Interviewer: The target is a rhodanese-related sulfurtransferase from Actinomycetes: MKVLRGLVTRVPAAEPEAAVARLSERFRFETDCADVASDLSHGVTGFVVVDARSPEKYAAGHVPGALNLPTRSITAESTGHLDRAAMYVTYCDGPHCNGSTKSALRLAELGFRVKEMLGGFHFWTLDGHPVE

The starting nanobody, numbered sequentially along its chain, is: QVQLVESGGGMVQPGGSLRLSCAASGFTFSKYTMSWVRRAPGKGPEWVSTILGGFNATSYAESVEGRFTISRDNAKNTLYLQMNSLKPEDTALYYCAKTAGTGVVAPIEYWGQGTQVTVSS

The two are predicted to dock like this:
Amino acid sequence: MKVLRGLVTRVPAAEPEAAVARLSERFRFETDCADVASDLSHGVTGFVVVDARSPEKYAAGHVPGALNLPTRSITAESTGHLDRAAMYVTYCDGPHCNGSTKSALRLAELGFRVKEMLGGFHFWTLDGHPVE
Amino acid sequence: QVQLVESGGGMVQPGGSLRLSCAASGFTFSKYTMSWVRRAPGKGPEWVSTILGGFNATSYAESVEGRFTISRDNAKNTLYLQMNSLKPEDTALYYCAKTAGTGVVAPIEYWGQGTQVTVSS
């Protein structure tokens, strides 16, 4: 068979080895709501959840234990007390906003290790995880 | 107005035990992550333990794990720290904090006055 007919099949999938390389790299930059919730529920240390949303949204509800660090609030001074050995996991409202990426980038520029939580607060709440 | 009042500190010999209490008011205690922070003489603040809101999962600094237990009684709006096998290195002013996370020292305006723990022979 030499003709692909569907929108999914029109472009062949990558070779398995290339797919392993690309997909493995994503775990170094991203995590998801289920994994964050699981680790929080077990008292895992070594990471801090960061809410990149406005203070008003944070006050209305946020991931338990999250810091509120909108991008504009992230400076050498405002982060000087944070543990540099920890991983910082950012989120914003959902897939439609890039505040998580902006805050993660700002933290990375200051030397912090970061990942982004896929789905943001929208999917955190949709999945039924606790809110503080 | 958030208020946190620590009690239960005192003098104890090495190997002894103390139980700290923190009476909380002015916020919905059961929803919020709470922590213990300590400040030893001549040192900056050190995170000790956290109990997460919602999950109620607990975590501890390596220096106290296995010896200290954080707990809460939501009906009494009270946070506890049971400290066993106390060492001279545990001597510090202990603060209850309405905190924003595991391993993070909260802004000082969300701390209580502190209760002194002194461990010496």

Every structure and outcome here is computed, and none is measured.

Is it true that G53K+A57Q+T58Y in the binder would leave binding unaffected?

Designer: No, predicted binding drops sharply. In the starting design, our reference, these residues sit in CDR2: A57 rests against target S41, G53 grazes target P64 and E132, and T58 grazes target G43. The variant cannot be placed reliably on the target. Larger side chains may crowd the loop, but no single swap can be blamed.

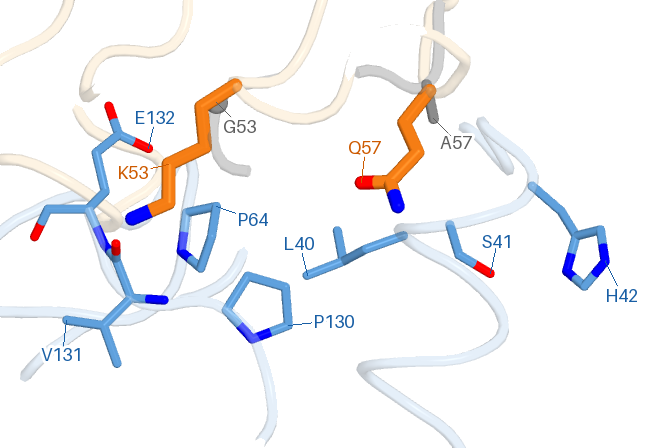
A57Q and G53K overlaid on the reference pose near target L40, S41, P64 and E132, with old side chains gray, new ones orange and target residues blue. Each close-up shows one of several predicted models, with close polar atoms joined by dashes; only those that persist from model to model count as bonds in the text.

Interviewer: Would you keep the T33H+A100T variant or drop it?

Designer: Drop it; predicted binding suffers badly. In CDR1, T33 hydrogen-bonds to target E132 and the backbone of target G65, while A100 in CDR3 leans on target L67. No dependable binding arrangement emerges after the swaps. A histidine ring may not fit where threonine's short hydroxyl reaches, though A100T could contribute too.

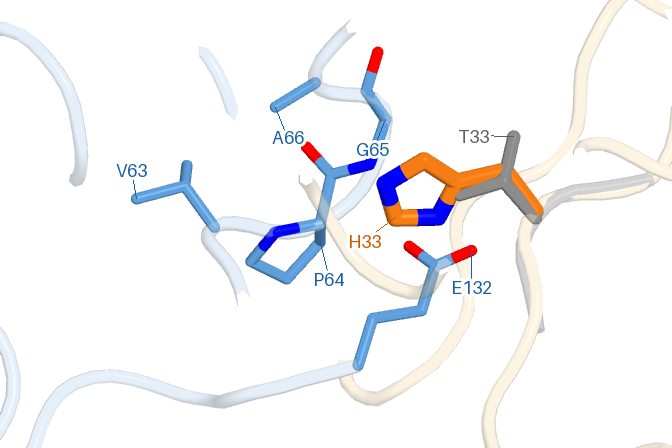
T33H overlaid on the reference pose beside target P64, G65 and E132.

Interviewer: True or false: F55E+G101Y makes the nanobody a weaker binder.

Designer: True, it is predicted to be far weaker. F55 in CDR2 nestles among target A37, L40, S41, P64, W124 and P130, and G101 in CDR3 shares a backbone hydrogen bond with target G65. The variant's placement is uncertain. Burying a charge in that largely nonpolar pocket is probably costly, and tyrosine may disturb the backbone pairing.

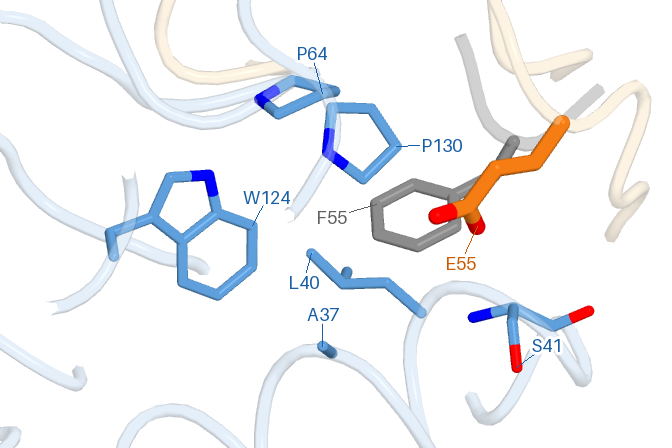
F55E overlaid on the reference pose among target L40, P64, W124 and P130.

Interviewer: Does S59G+A100V give better affinity than the reference has?

Designer: No, much poorer predicted affinity. S59 in CDR2 lightly brushes target G43 and T45, and A100 meets target L67; the new contacts cannot be trusted. Glycine might loosen CDR2, or branched valine might sit awkwardly in CDR3, but this step cannot separate the two.

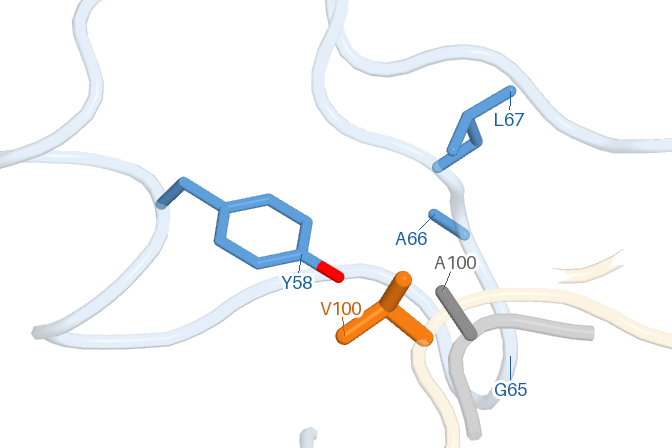
A100V beside target Y58, G65, A66 and L67.

Interviewer: Describe how the S59L variant binds compared with the reference.

Designer: It is predicted to bind far more weakly, with no settled position on the target. Here one swap is responsible. Although serine only skims target G43 and T45, that loop edge may suit a small polar residue better than a bulky, greasy one.

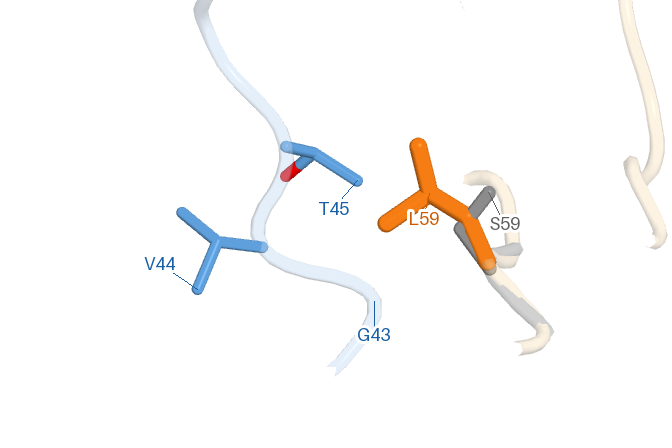
S59L overlaid on the reference pose beside target G43, V44 and T45.

Interviewer: Is it true that F55L+T58R+S59R would leave binding unaffected?

Designer: No, computed binding falls steeply, and the modelled complex becomes unreliable. Leucine would offer less surface than F55 to the pocket around target W124. The arginines also put long, charged chains where T58 and S59 just reach target G43. Either effect could matter.

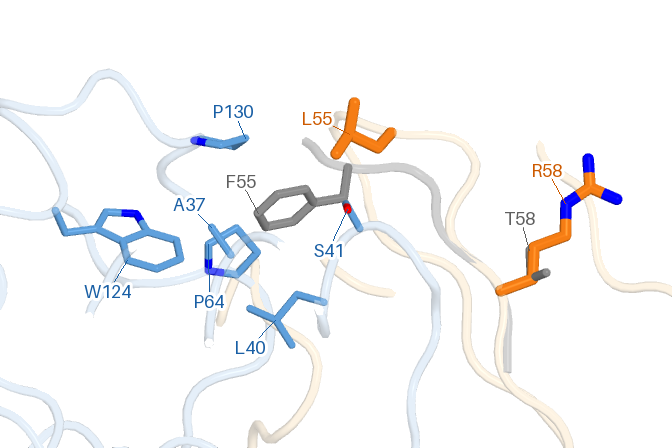
F55L and T58R overlaid on the reference pose, with target L40, P64 and W124.

Interviewer: Would you keep or drop Y32K+T33P+G53Y?

Designer: Drop it; binding is expected to suffer greatly, and no clear fit emerges. In the reference, Y32 of CDR1 lies against target E132, and T33 bonds to that glutamate through both backbone and side chain. Proline has neither an amide hydrogen nor a hydroxyl to offer. Tyrosine replacing G53 may also crowd target P64.

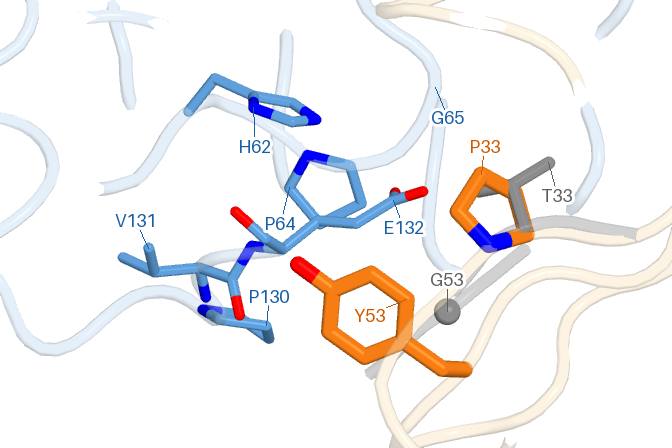
T33P and G53Y overlaid on the reference pose near target P64, G65 and E132.

Interviewer: True or false: G54D+F55M weakens binding.

Designer: True, and by a wide predicted margin. G54 in CDR2 sits at the fringe of target P130, next to the pocket holding F55. The variant's contacts are unresolved, so I can only infer that aspartate constrains the loop or that flexible methionine replaces a flat ring poorly.

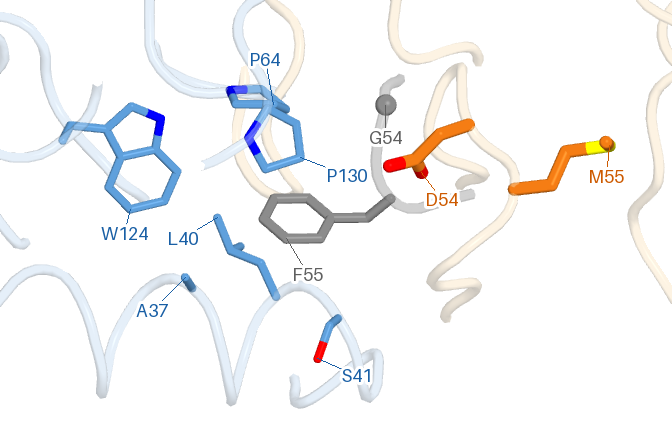
F55M and G54D overlaid on the reference pose near target L40, W124 and P130.

Interviewer: Does T33R give better affinity than the reference has?

Designer: No, predicted affinity is far poorer, with no convincing docked arrangement. Arginine might seem a natural partner for target E132, but threonine already bonds to it and to the backbone of target G65. That short-range geometry seems to matter more than opposite charge.

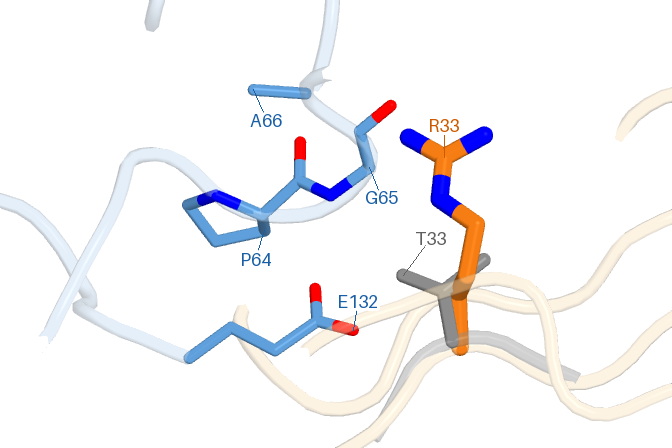
T33R overlaid on the reference pose beside target G65 and E132.

Interviewer: How does the Y32S variant bind compared with the reference?

Designer: It binds more tightly in the prediction and becomes the new reference. Tyrosine presses against target E132, whereas serine hardly reaches it. Reduced contact does not itself explain the gain; perhaps a smaller neighbor leaves the glutamate better placed for binder T33.

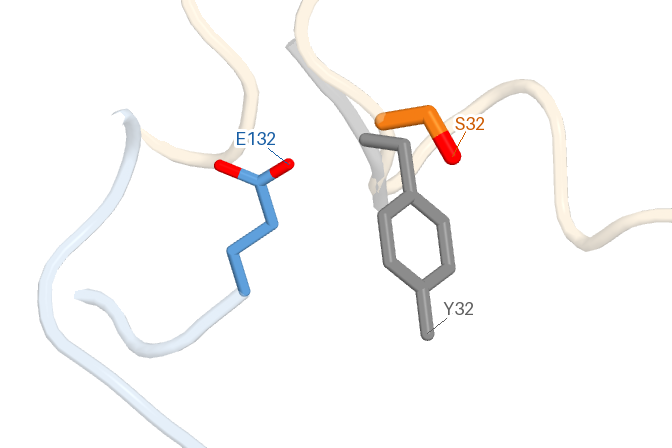
Y32S beside target E132.

Interviewer: Is it true that adding A57S+A100Y+V105I would leave binding unaffected?

Designer: No, predicted binding rises, and all three swaps carry forward into the reference. S57 keeps the contact with target S41 and adds a hydrogen bond to the backbone of target L40. Y100 spreads across target Y58 and A66 as well as L67, and binder S59 now settles against target G43. Position 105 in CDR3 makes no lasting contact with either side chain. This step alone cannot apportion the credit.

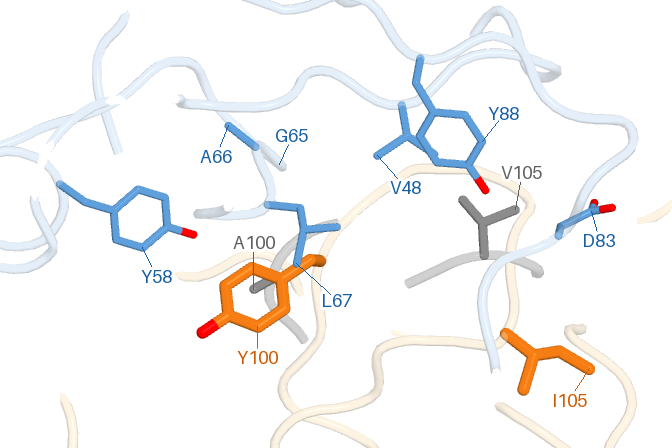
A100Y and V105I with target V48, Y58, A66 and L67.

Interviewer: Would you keep the F55H+S59H+V104K variant or drop it?

Designer: Drop it; modelled binding suffers heavily, and the binder's position becomes doubtful. Histidine is more polar than F55 in the pocket by target W124, and bulkier than S59 against target G43. In CDR3, lysine brings a charge where V104 has a nonpolar contact with target V48. Each is a plausible cost.

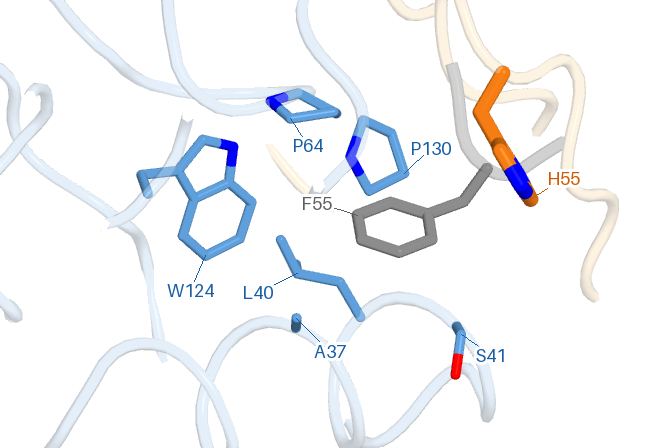
F55H among target A37, L40, S41, P64, W124 and P130.

Interviewer: True or false: S32R+L52G+F55L makes it a weaker binder.

Designer: True, it is predicted to become much weaker, without a trustworthy fit. L52 in CDR2 and F55 both touch target L40, so trimming them together probably strips away hydrophobic contact. Arginine also restores bulk where S32 scarcely meets target E132.

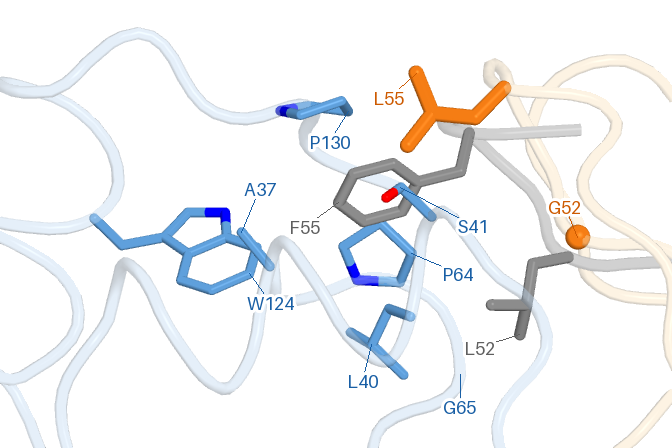
F55L and L52G overlaid on the reference pose near target L40, P64 and W124.

Interviewer: Does G101E improve affinity over the reference?

Designer: No, computed affinity is far poorer. Glutamate keeps glycine's backbone hydrogen bond with target G65, so the contacts do not explain the loss. The loop may need glycine's flexibility, or a charged side chain may be unwelcome near target V48.

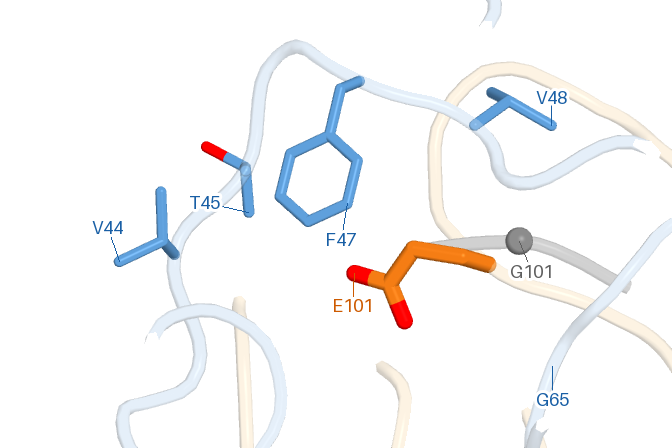
G101E with target V44, T45, F47, V48 and G65.

Interviewer: Describe how Y100A+T102A binds compared with the reference.

Designer: It is predicted to bind more tightly, so both swaps enter the reference. Back at alanine, position 100 keeps target L67 but gives up target Y58 and A66. Nearby in CDR3, T102 rests on target T45, which A102 only grazes. Elsewhere, binder T33 loses its packing against target G65, while the backbone of binder A106 gains a hydrogen bond to target H81. The smaller side chains may let CDR3 settle differently, though neither swap is isolated.

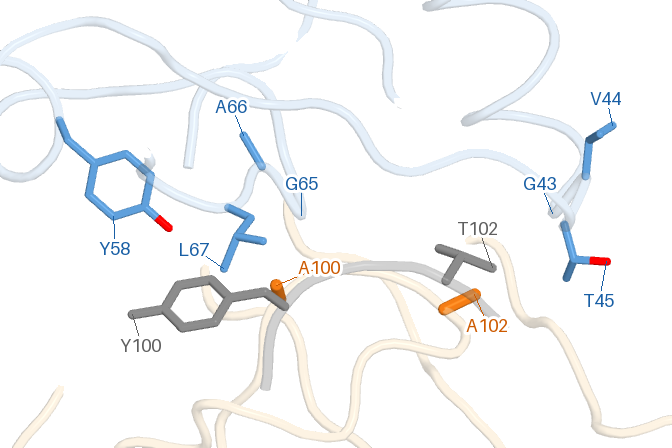
Y100A and T102A with target T45, Y58, A66 and L67.

Interviewer: Is it true that F55W+A100S+P107L would leave binding unaffected?

Designer: No, expected binding drops a long way. W55 touches the same target residues as phenylalanine, and S100 keeps target L67 while adding a hydrogen bond to target Y58. In CDR3, P107 lies against target L67 and H81, but leucine retains only L67. Losing that contact or proline's rigidity may hurt, or tryptophan may be too large. An added hydrogen bond is no guarantee of a gain.

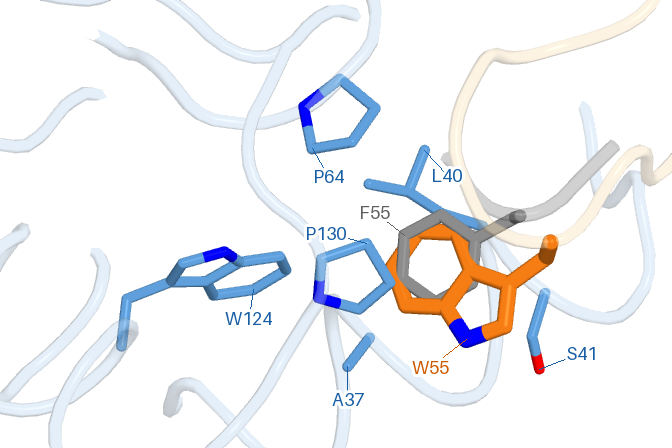
F55W among target A37, L40, S41, P64, W124 and P130.

Interviewer: Would you keep or drop S57A?

Designer: Drop it; predicted binding suffers. Alanine still rests against target S41 but cannot hydrogen-bond to the backbone of target L40. This step isolates the serine hydroxyl, which suggests that its bond is useful.

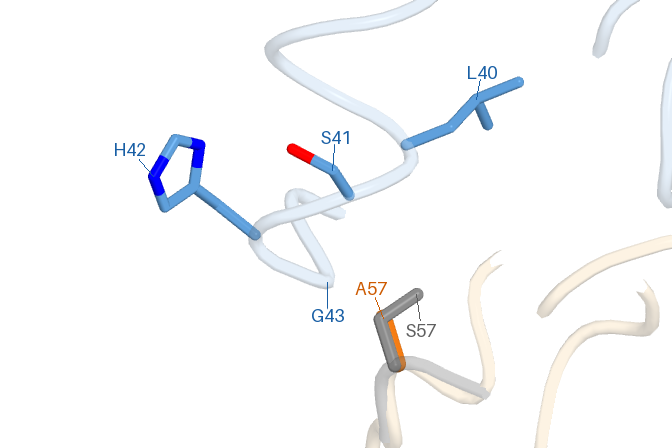
S57A beside target L40, S41, H42 and G43.

Interviewer: True or false: T33E+G101S weakens binding.

Designer: True, it is far weaker in the prediction, with no reliable placement. Glutamate would put a negative charge beside target E132, where T33 makes hydrogen bonds. Serine might also disturb the backbone pairing of G101 with target G65.

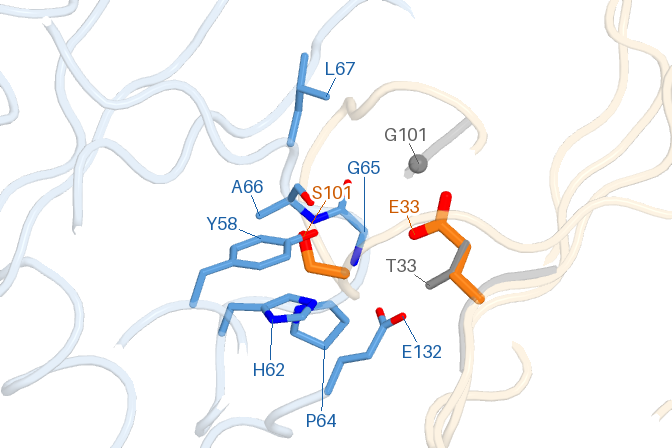
T33E and G101S overlaid on the reference pose near target G65, L67 and E132.

Interviewer: Which design ranks highest overall?

Designer: The one carrying Y32S+A57S+T102A+V105I, with position 100 back at its starting alanine. It is predicted to bind far better than the start, and its interface is modelled with confidence.

Its sequence is: QVQLVESGGGMVQPGGSLRLSCAASGFTFSKSTMSWVRRAPGKGPEWVSTILGGFNSTSYAESVEGRFTISRDNAKNTLYLQMNSLKPEDTALYYCAKTAGAGVIAPIEYWGQGTQVTVSS

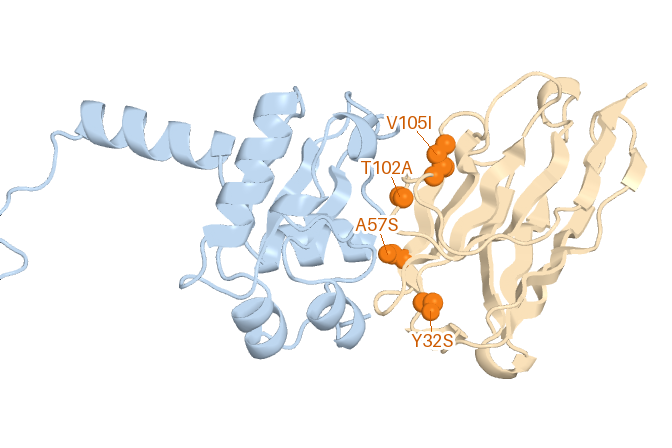
The whole final complex, with the target pale blue, the binder pale orange and the side chains that differ from the start as orange spheres.

Interviewer: What does this target want from a binder?

Designer: In CDR2, the predictions favor phenylalanine at 55 in the pocket formed by target A37, L40, S41, P64, W124 and P130, supported by hydrophobic L52. Every replacement of F55 fares badly, though always alongside other swaps. They also favor serine at 57, bonding to the backbone of target L40, and at 59, against target G43.

In CDR1, they favor threonine at 33 for its hydrogen bonds to target E132, with a small serine at 32. In CDR3, they favor glycine at 101, paired with the backbone of target G65 and flanked by alanines. Nonpolar V104 meets target V48, A106 bonds to target H81, and P107 covers target L67 and H81, although none of these three is tested alone.

The clearest things to avoid are arginine at 33, leucine at 59 and glutamate at 101, each of which sharply lowers predicted binding by itself, and, less severely, losing the hydroxyl at 57. Overall, the predictions favor an aromatic anchor surrounded by compact residues that can approach the target's backbone closely.